Nanobody design review: an anti-sigma factor antagonist from Thermodesulfobacteriota

The starting design is a 124-residue nanobody set against a largely helical face of its target, an anti-sigma factor antagonist from Thermodesulfobacteriota. All structures and binding outcomes here are computed, not measured.

Target sequence: MDFESKSVGKVVTIKATGRMDAVTAPTFEQECMRWVEKGNVDLIVDFSGLEYISSAGLRIILGVGKKLKAQGGSLTFGGMSAMVKEVFDISGFASIFPVHDSVEAALAAK

Starting nanobody: QVKLEESGGGSVQTGGSLRLTCAASGRTYRIEAMGWFRQAPGKEREFVSGILWDGDNTGYADSVKGRFTISRDNAKNTVDLQMNSLKPEDTAIYYCAAIFVFRPGGRPSQKTYWGQGTQVTVSS

Computed backbone of the complex, before any changes:
């Protein structure tokens, strides 16, 4: 997996590209926590480049979300493909995390 | 071919209980997650509950928390929804949905499947 991350005001956007499975999901967690350790608690994840997410990837996302919530922050998603969005819907993640059509829409809602 | 089949629907009075079961067949695919959705007349389909297949991670809509319990049986490839303290507002067609993993050319891919639905009617 590859990450492209930047600060936008008080929010960090993280674009994740590739496939998120048991092997790669820890690297996504590390990238999120790198920004949290710098004091950023509001993360927007751009999944427009995400091809696949397994249950192991979903469990990592739950863990990251819990850590951010404990610090008064949030984890938000944007730009999912139709298949990734359906995975979020069926697993119940869309009822837990805000999901937007794009990162731009997620930024506008902040 | 993956097939999802719901059972256990029916009519009950307010305060009653029902247990829905969804059975998945097509044993060439690994289940990633399963969930329950419902659609009441004149409303959009909504999430009820979901469960990840390789752990105990469960999710519930706020409207059913504390009343409904989702469980899975990996040996039978089934998911159950125990519905207690039923209310007229729970009246809907309940749909089972599943995410399956398959390996075309050895690379994991996902496909989603939906059952035909089972009616739950809760009378006052």
């Amino acid at each position: 997996m590859d990450f492209e991350s930047k600060s936008v005001g008080k929010v960090v956007t993280i674009k994740a590209t590739g496939r998120m499975d048991a092997v790669t999901a820890p690297t996504f967690e590390q990238e999120c926590m790198r920004w949290v350790e710098k004091g950023n608690v509001d993360l927007i994840v751009d999944f427009s480049g995400l091809e696949y997410i397994s249950s192991a990837g979903l469990r990592i996302i739950l863990g990251v979300g819990k850590k951010l919530k404990a610090q008064g922050g949030s984890l938000t998603f944007g730009g999912m493909s139709a298949m990734v969005k359906e995975v979020f819907d069926i697993s119940g993640f869309a009822s837990i995390f805000p999901v937007h059509d794009s990162v731009e829409a997620a930024l506008a809602a902040k | 071919q993956v097939k999802l089949e719901e059972s256990g629907g029916g009519s009950v009075q307010t305060g009653g209980s029902l247990r829905l079961t969804c059975a998945a067949s097509g044993r060439t695919y690994r289940i990633e997650a399963m969930g329950w959705f419902r659609q009441a007349p004149g409303k959009e389909r909504e999430f009820v509950s979901g469960i990840l297949w390789d752990g105990d991670n469960t999710g519930y809509a706020d409207s059913v928390k504390g009343r409904f319990t989702i469980s899975r049986d990996n040996a039978k490839n089934t998911v159950d929804l125990q519905m207690n303290s039923l209310k007229p507002e729970d009246t809907a067609i309940y749909y089972c949905a599943a995410i399956f993993v398959f390996r075309p050319g050895g690379r994991p891919s996902q496909k989603t499947y939906w059952g035909q639905g089972t009616q739950v009617t809760v009378s006052s």

Numbering is sequential along each chain, and replacements always refer to the binder. The binder's CDR1 and CDR2 cover the target helix bearing S55, L58, R59 and L62, where binder E32 and D54 form hydrogen bonds and D54 pairs with target R59. Binder F37, A97, I99, T112 and W114 gather around target I90, while binder F47 rests on target G92 and S95. CDR3 also reaches the target's loops at R19 and E51 to I53.

1. N57Q+T112A is predicted to boost binding and becomes the running best. In CDR2, the longer Q57 keeps contact with target L62 and trades target R59 for F93. In CDR3, A112 still touches target E86 but gives up threonine's hydrogen bond to it and the packing on target I90. That bond appears dispensable, though neither replacement can take sole credit.

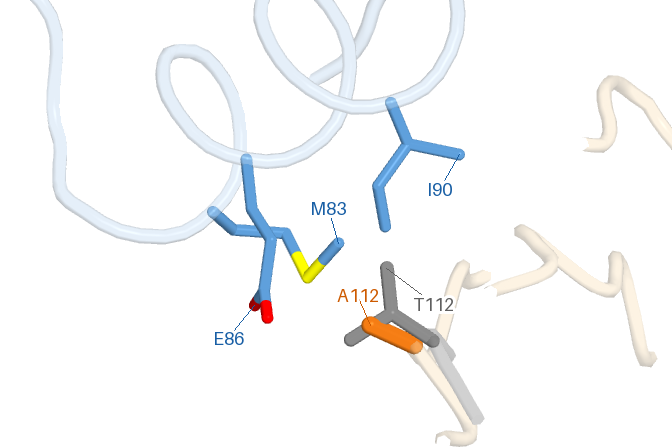
T112A beside target M83, E86 and I90, with the old side chain gray, the new one orange and target residues blue. In every panel, a dashed line is a polar contact in that particular model; the discussion ignores those that don't recur across predictions.

2. A98R+A112T comes out behind in the prediction and is dropped. T112 recovers its hydrogen bond to target E86 and its packing on I90, while R98, like the alanine, only grazes target I90. Binder A33, F47 and L52 lose packing on target S91, S95 and S55, respectively. The restored bond is not enough, and either replacement could be responsible.

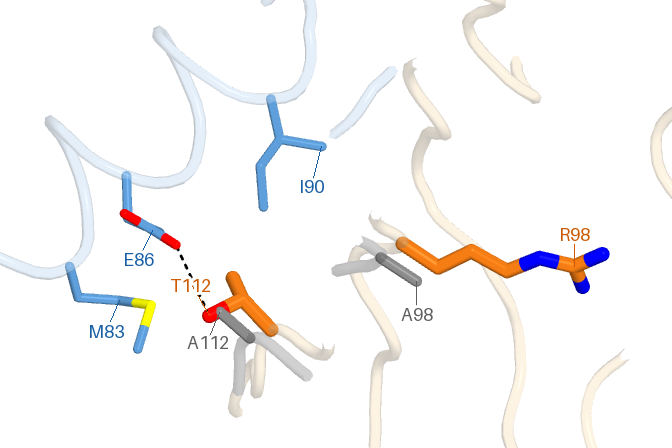
A112T and A98R, shown with target M83, E86 and I90.

3. L52I+A98G+I99F is strongly disfavored by the calculation. In CDR2, I52 keeps most of leucine's partners but loses target R59. In CDR3, G98 remains peripheral, and F99 adds target M83 to its contacts with V87 and I90. Binder W114 loses its packing on target I90, so the ring may crowd this area, or glycine may loosen the loop.

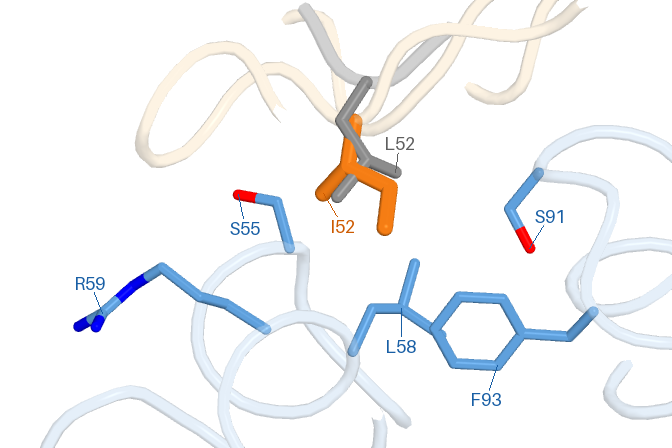
L52I among target S55, L58, R59, S91 and F93.

4. E32L is predicted to be helpful and joins the running best. The CDR1 glutamate hydrogen-bonds to target S55, including its backbone. Leucine gives up that bonding, stays against the serine and reaches target L58. Since this replacement stands alone, it suggests that covering the helix's nonpolar surface is worth more than holding a partly buried charge there.

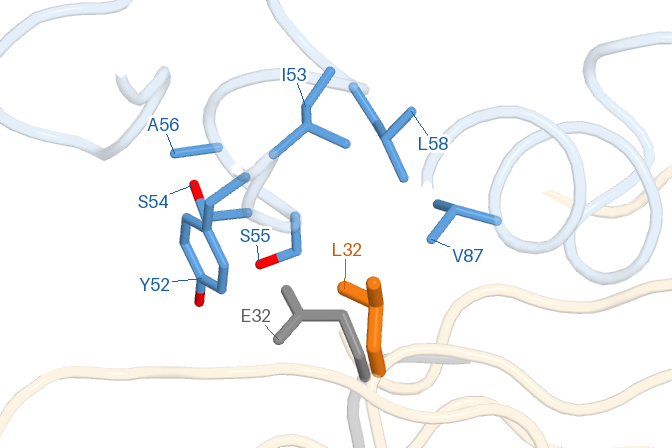
E32L beside target Y52 to A56, L58 and V87.

5. With G55V+Q57F+K111A, predicted affinity rises, and this becomes the running best. V55 packs on target S55 and R59, where glycine has no steady contact. F57 extends from target L62 onto G92, F93 and I96, a nonpolar patch well suited to a ring. A111, like the lysine, scarcely meets target M83. The new CDR2 packing is the likeliest explanation, though it is not tested separately, and the gain comes despite binder D54 losing its salt bridge to target R59.

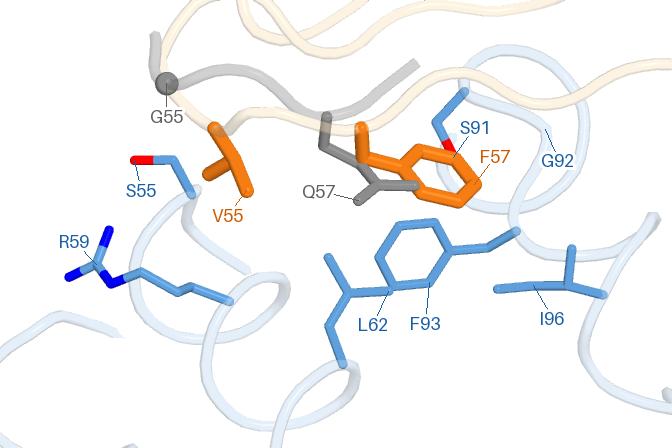
Q57F and G55V against target S55, R59, L62, S91 to F93 and I96.

6. G35Y is predicted to diminish binding sharply and is rejected. Binder G35 lies at the end of CDR1, just within reach of target I90. With tyrosine, the complex cannot be modelled reliably, so there are no new contacts to interpret. The glycine probably leaves room that the target needs for a close approach.

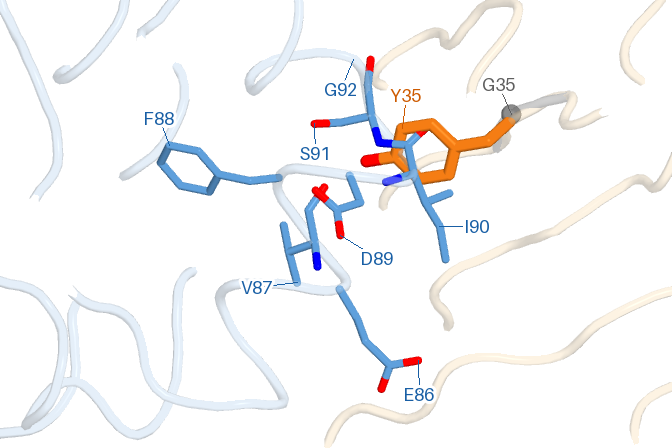
G35Y laid onto the earlier design's pose, near target E86 to G92.

7. Q110L is predicted to be harmless but brings no gain, so the running best stands. Leucine keeps this CDR3 position's packing on target Y52 and M83 while losing the hydrogen bond to the target I53 backbone. Binder W114 regains contact with target E86 and I90. The glutamine's bond seems either minor or easily compensated.

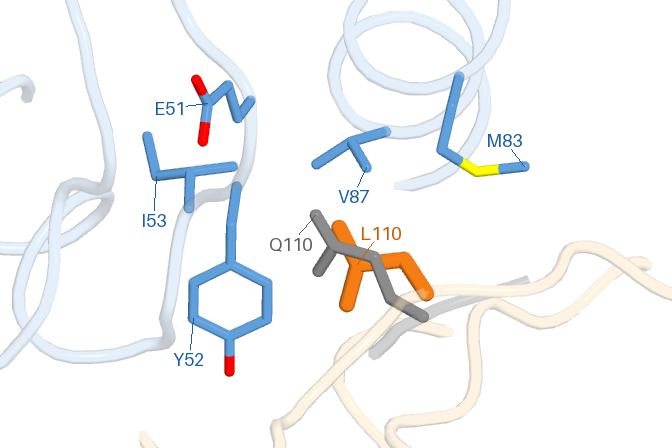
Q110L with target E51 to I53, M83 and V87.

8. G35D falls far behind in the prediction and is discarded. Aspartate packs on target I90, which glycine only skirts, but this puts a carboxylate against a hydrocarbon side chain. Binder L32, A33 and F57 lose contact with target V87, S91 and G92, respectively. As with tyrosine, added bulk is the likely problem, perhaps worsened here by charge.

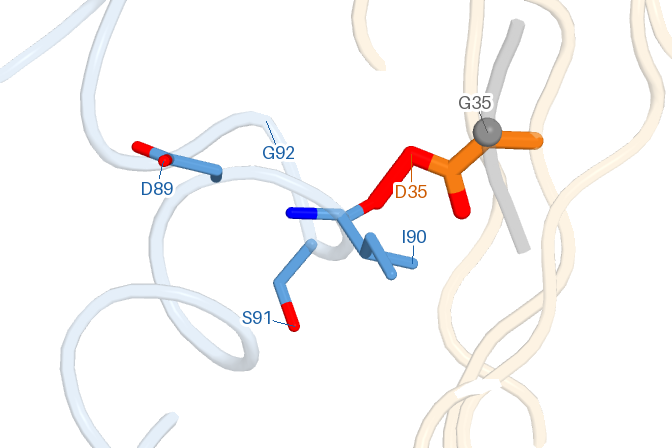
G35D next to target D89 to G92.

9. G59P+I99D is predicted to be very harmful and is not kept. In the running best, binder G59 lies close to target S91, G92 and S95, and binder I99 packs on target E86, V87 and I90. The variant yields no dependable pose. Proline could distort the CDR2 backbone, and aspartate would bring a negative charge to nonpolar residues and an acid. Either might account for the loss.

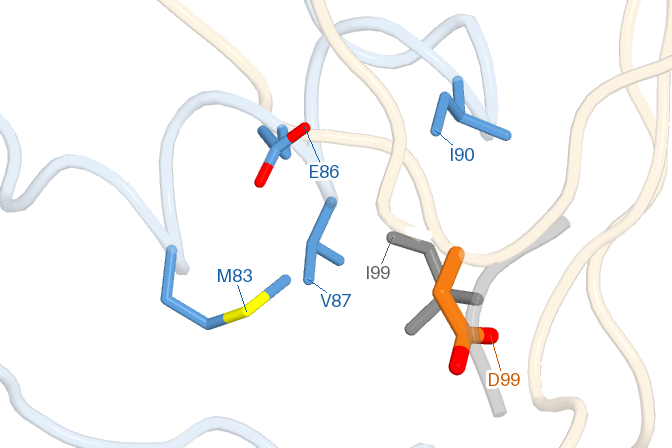
I99D laid onto the earlier design's pose, with target M83, E86, V87 and I90.

10. For G35Y+G50H, predicted affinity falls steeply, and the running best is unchanged. Binder G50, in CDR2, sits just off target I90, S91 and G92. Rings at both glycine positions leave the binding arrangement unresolved. Because G35Y does this alone, the variant says little about histidine.

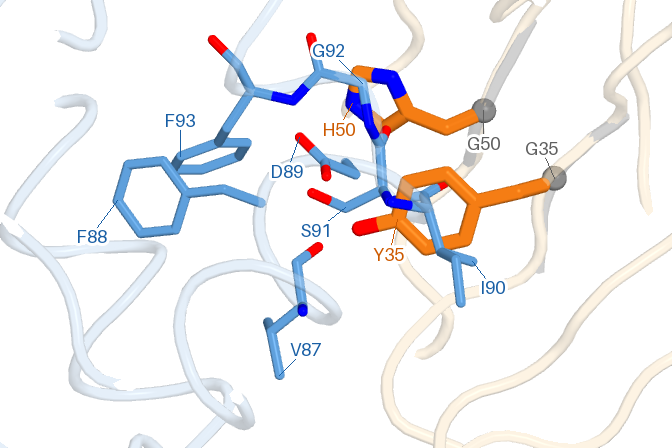
G35Y and G50H laid onto the earlier design's pose, facing target V87 to F93.

11. G50E+S109E+A111R is heavily disfavored by the calculation and set aside. E50 presses on target S91. In CDR3, E109 forms a salt bridge with target R19 where serine only brushes target Y52, and R111 finds no steady partner. Binder L32 loses target S55 and V87, and binder L52 loses target F93. Filling the space at position 50 may displace the nonpolar core by more than a peripheral salt bridge can repay.

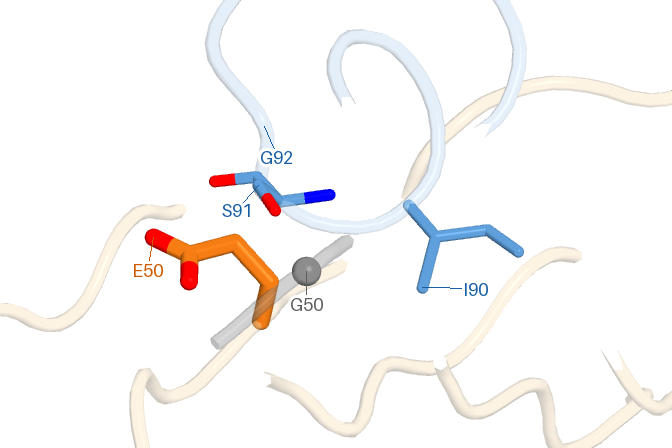
G50E beside target I90, S91 and G92.

12. G50F alone is predicted to diminish binding greatly, so glycine stays. The ring reaches target S91, G92 and I96, yet binder L32 loses target L58 and V87, and binder L52 again loses target F93. Similar disruption with an acidic and an aromatic side chain points to size as the problem. The ring's own contacts appear to come at its neighbors' expense.

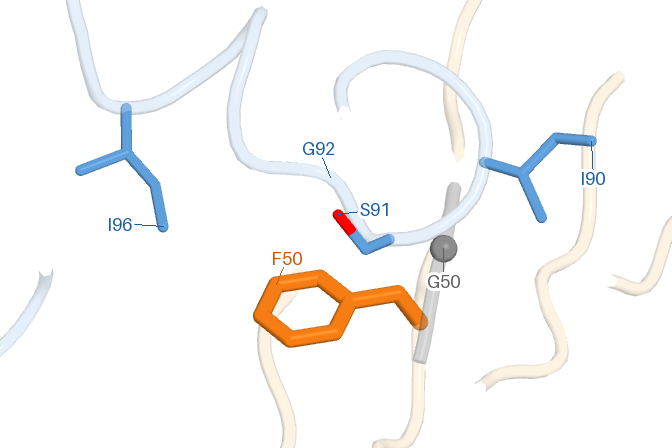
G50F against target I90 to G92 and I96.

13. P108L+Q110L leaves predicted affinity about level and is not adopted. L108 preserves proline's packing on target Y52 and its backbone hydrogen bond to target R19, which needs no particular side chain. L110 again holds target Y52 and M83 without the bond to I53. This stretch of CDR3 seems tolerant as long as the target tyrosine stays covered.

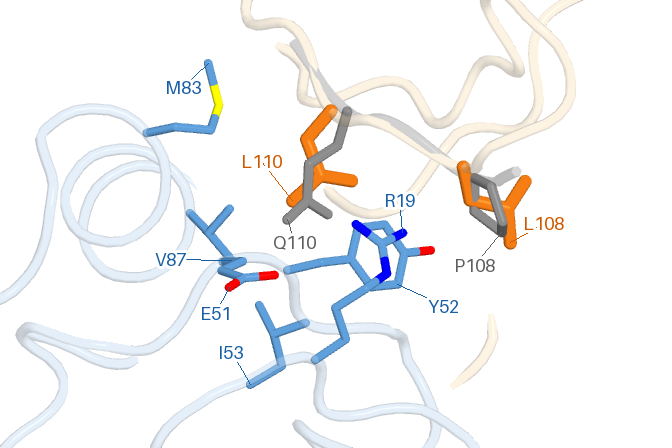
Q110L and P108L with target R19, E51 to I53, M83 and V87.

14. G35L+V55Q+F57L comes out far behind in the prediction and is dropped. No trustworthy pose emerges. The variant replaces the valine on target S55 and R59 with a polar residue and removes the ring on target L62, F93 and I96. However, it also fills position 35 beside target I90, which is costly in both single replacements there, so the CDR2 changes cannot be judged.

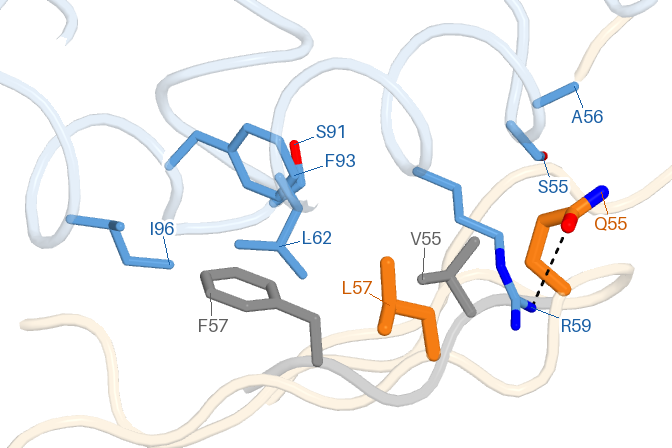
V55Q and F57L with target S55, A56, R59, L62, S91, F93 and I96.

15. L52P makes little difference to predicted binding, and leucine is retained. Proline only lightly touches target L58, S91 and F93, all of which leucine packs against. Meanwhile, binder I51 gains a backbone-to-backbone hydrogen bond with target S91, and binder V101 meets target Y52. These may offset the lost packing, so leucine does not look essential here.

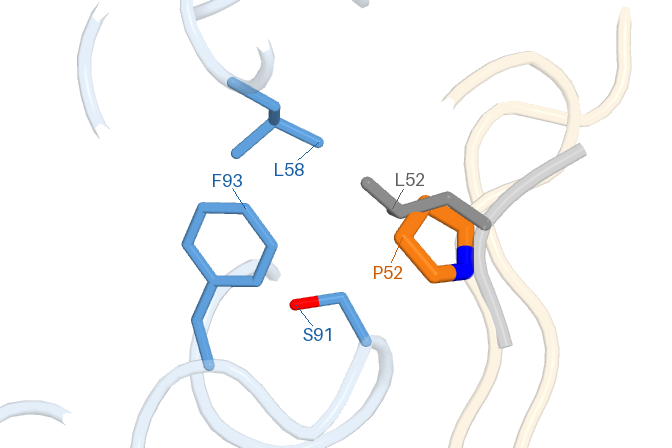
L52P near target L58, S91 and F93.

16. I51K+A97Y is predicted to be severely harmful and is rejected. K51 in CDR2 is almost out of the target's reach, as is the isoleucine. Y97 in CDR3 keeps alanine's contact with target I90 and adds packing and a hydrogen bond with target E86. Binder A33, F47 and A112 lose target S91, S95 and E86, respectively. Tyrosine may wedge the surfaces apart, or lysine may unsettle the nanobody's own packing.

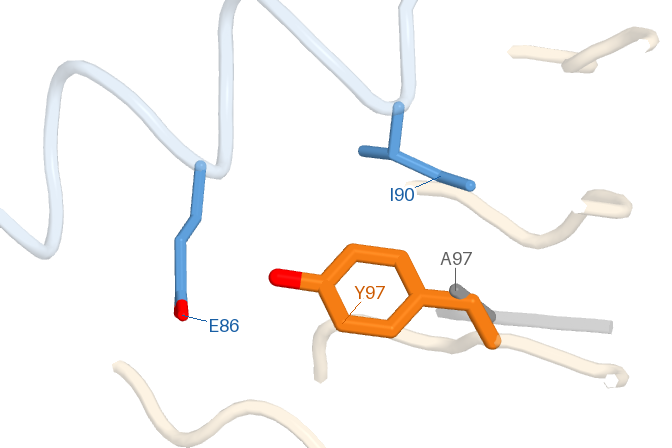
A97Y against target E86 and I90.

17. Q110V is neutral in the prediction, leaving the running best in place. Valine, like leucine, packs on target Y52 and M83 without bonding to the target I53 backbone, and binder W114 picks up target I90. The position apparently accepts medium-sized side chains, polar or not.

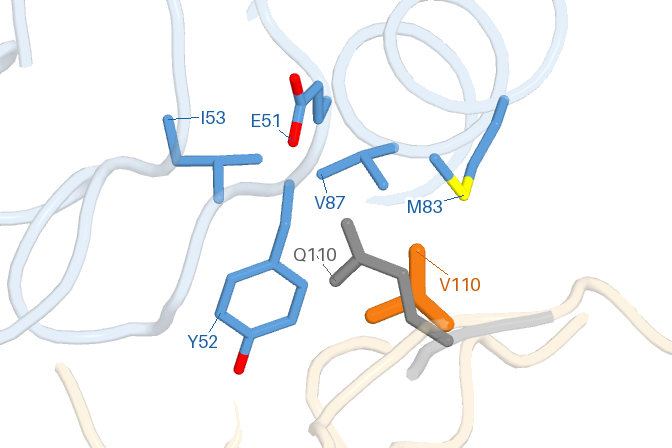
Q110V with target E51 to I53, M83 and V87.

18. L32G+D54A+F57W is disfavored by the calculation and is not carried forward. G32 makes a backbone hydrogen bond to target S55 but forfeits leucine's packing on target S55, L58 and V87. A54, like the aspartate, has little contact. W57 keeps target L62, F93 and I96 but loses G92. The missing leucine is a plausible cause, consistent with variant 4, although tryptophan may also fit less well.

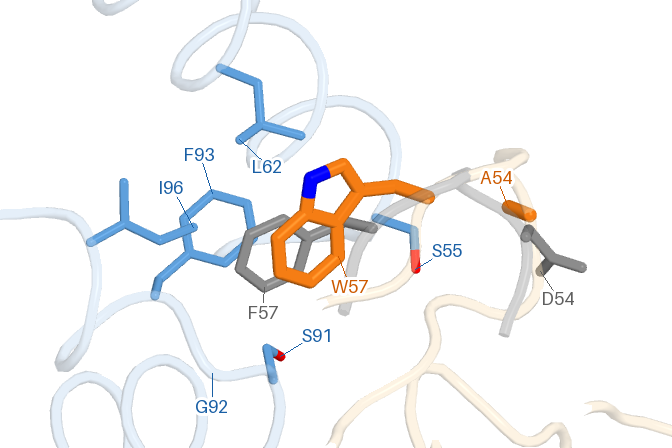
F57W and D54A with target S55, L62, S91 to F93 and I96.

The best design overall is variant 5, which differs from the start by E32L+G55V+N57F+K111A+T112A. It is predicted to bind far better than the starting nanobody, and its interface is modelled with confidence.

Final nanobody: QVKLEESGGGSVQTGGSLRLTCAASGRTYRILAMGWFRQAPGKEREFVSGILWDVDFTGYADSVKGRFTISRDNAKNTVDLQMNSLKPEDTAIYYCAAIFVFRPGGRPSQAAYWGQGTQVTVSS

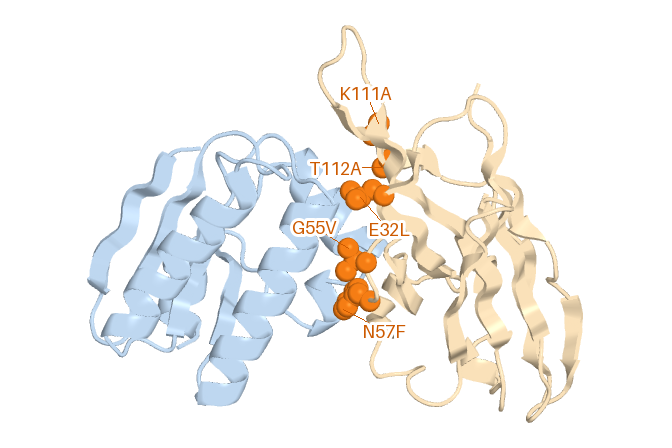
The whole final complex, with the target pale blue, the binder pale orange and side chains that differ from the start as orange spheres.

Against this target, the predictions favor close nonpolar coverage of the helical face. The clearest gain is leucine at binder position 32, over target S55, L58 and V87. Valine at 55 and phenylalanine at 57 are favored as part of a combined change, with the ring covering target L62, G92, F93 and I96. Binder F37, A97 and I99 surround target I90, and binder F47 covers target G92 and S95. Neither aromatic ring is varied, and every variant changing A97 or I99 fares poorly, though always alongside other replacements.

The calculation also favors glycine at binder positions 35 and 50, opposite target I90 to G92, where every variant adding a side chain falls far behind. There is more freedom at binder 52, which takes leucine or proline, at 108, which takes proline or leucine, and at 110, which takes glutamine, leucine or valine. The predictions argue against adding bulk or charge around target I90, and against giving up nonpolar packing for an extra hydrogen bond or salt bridge.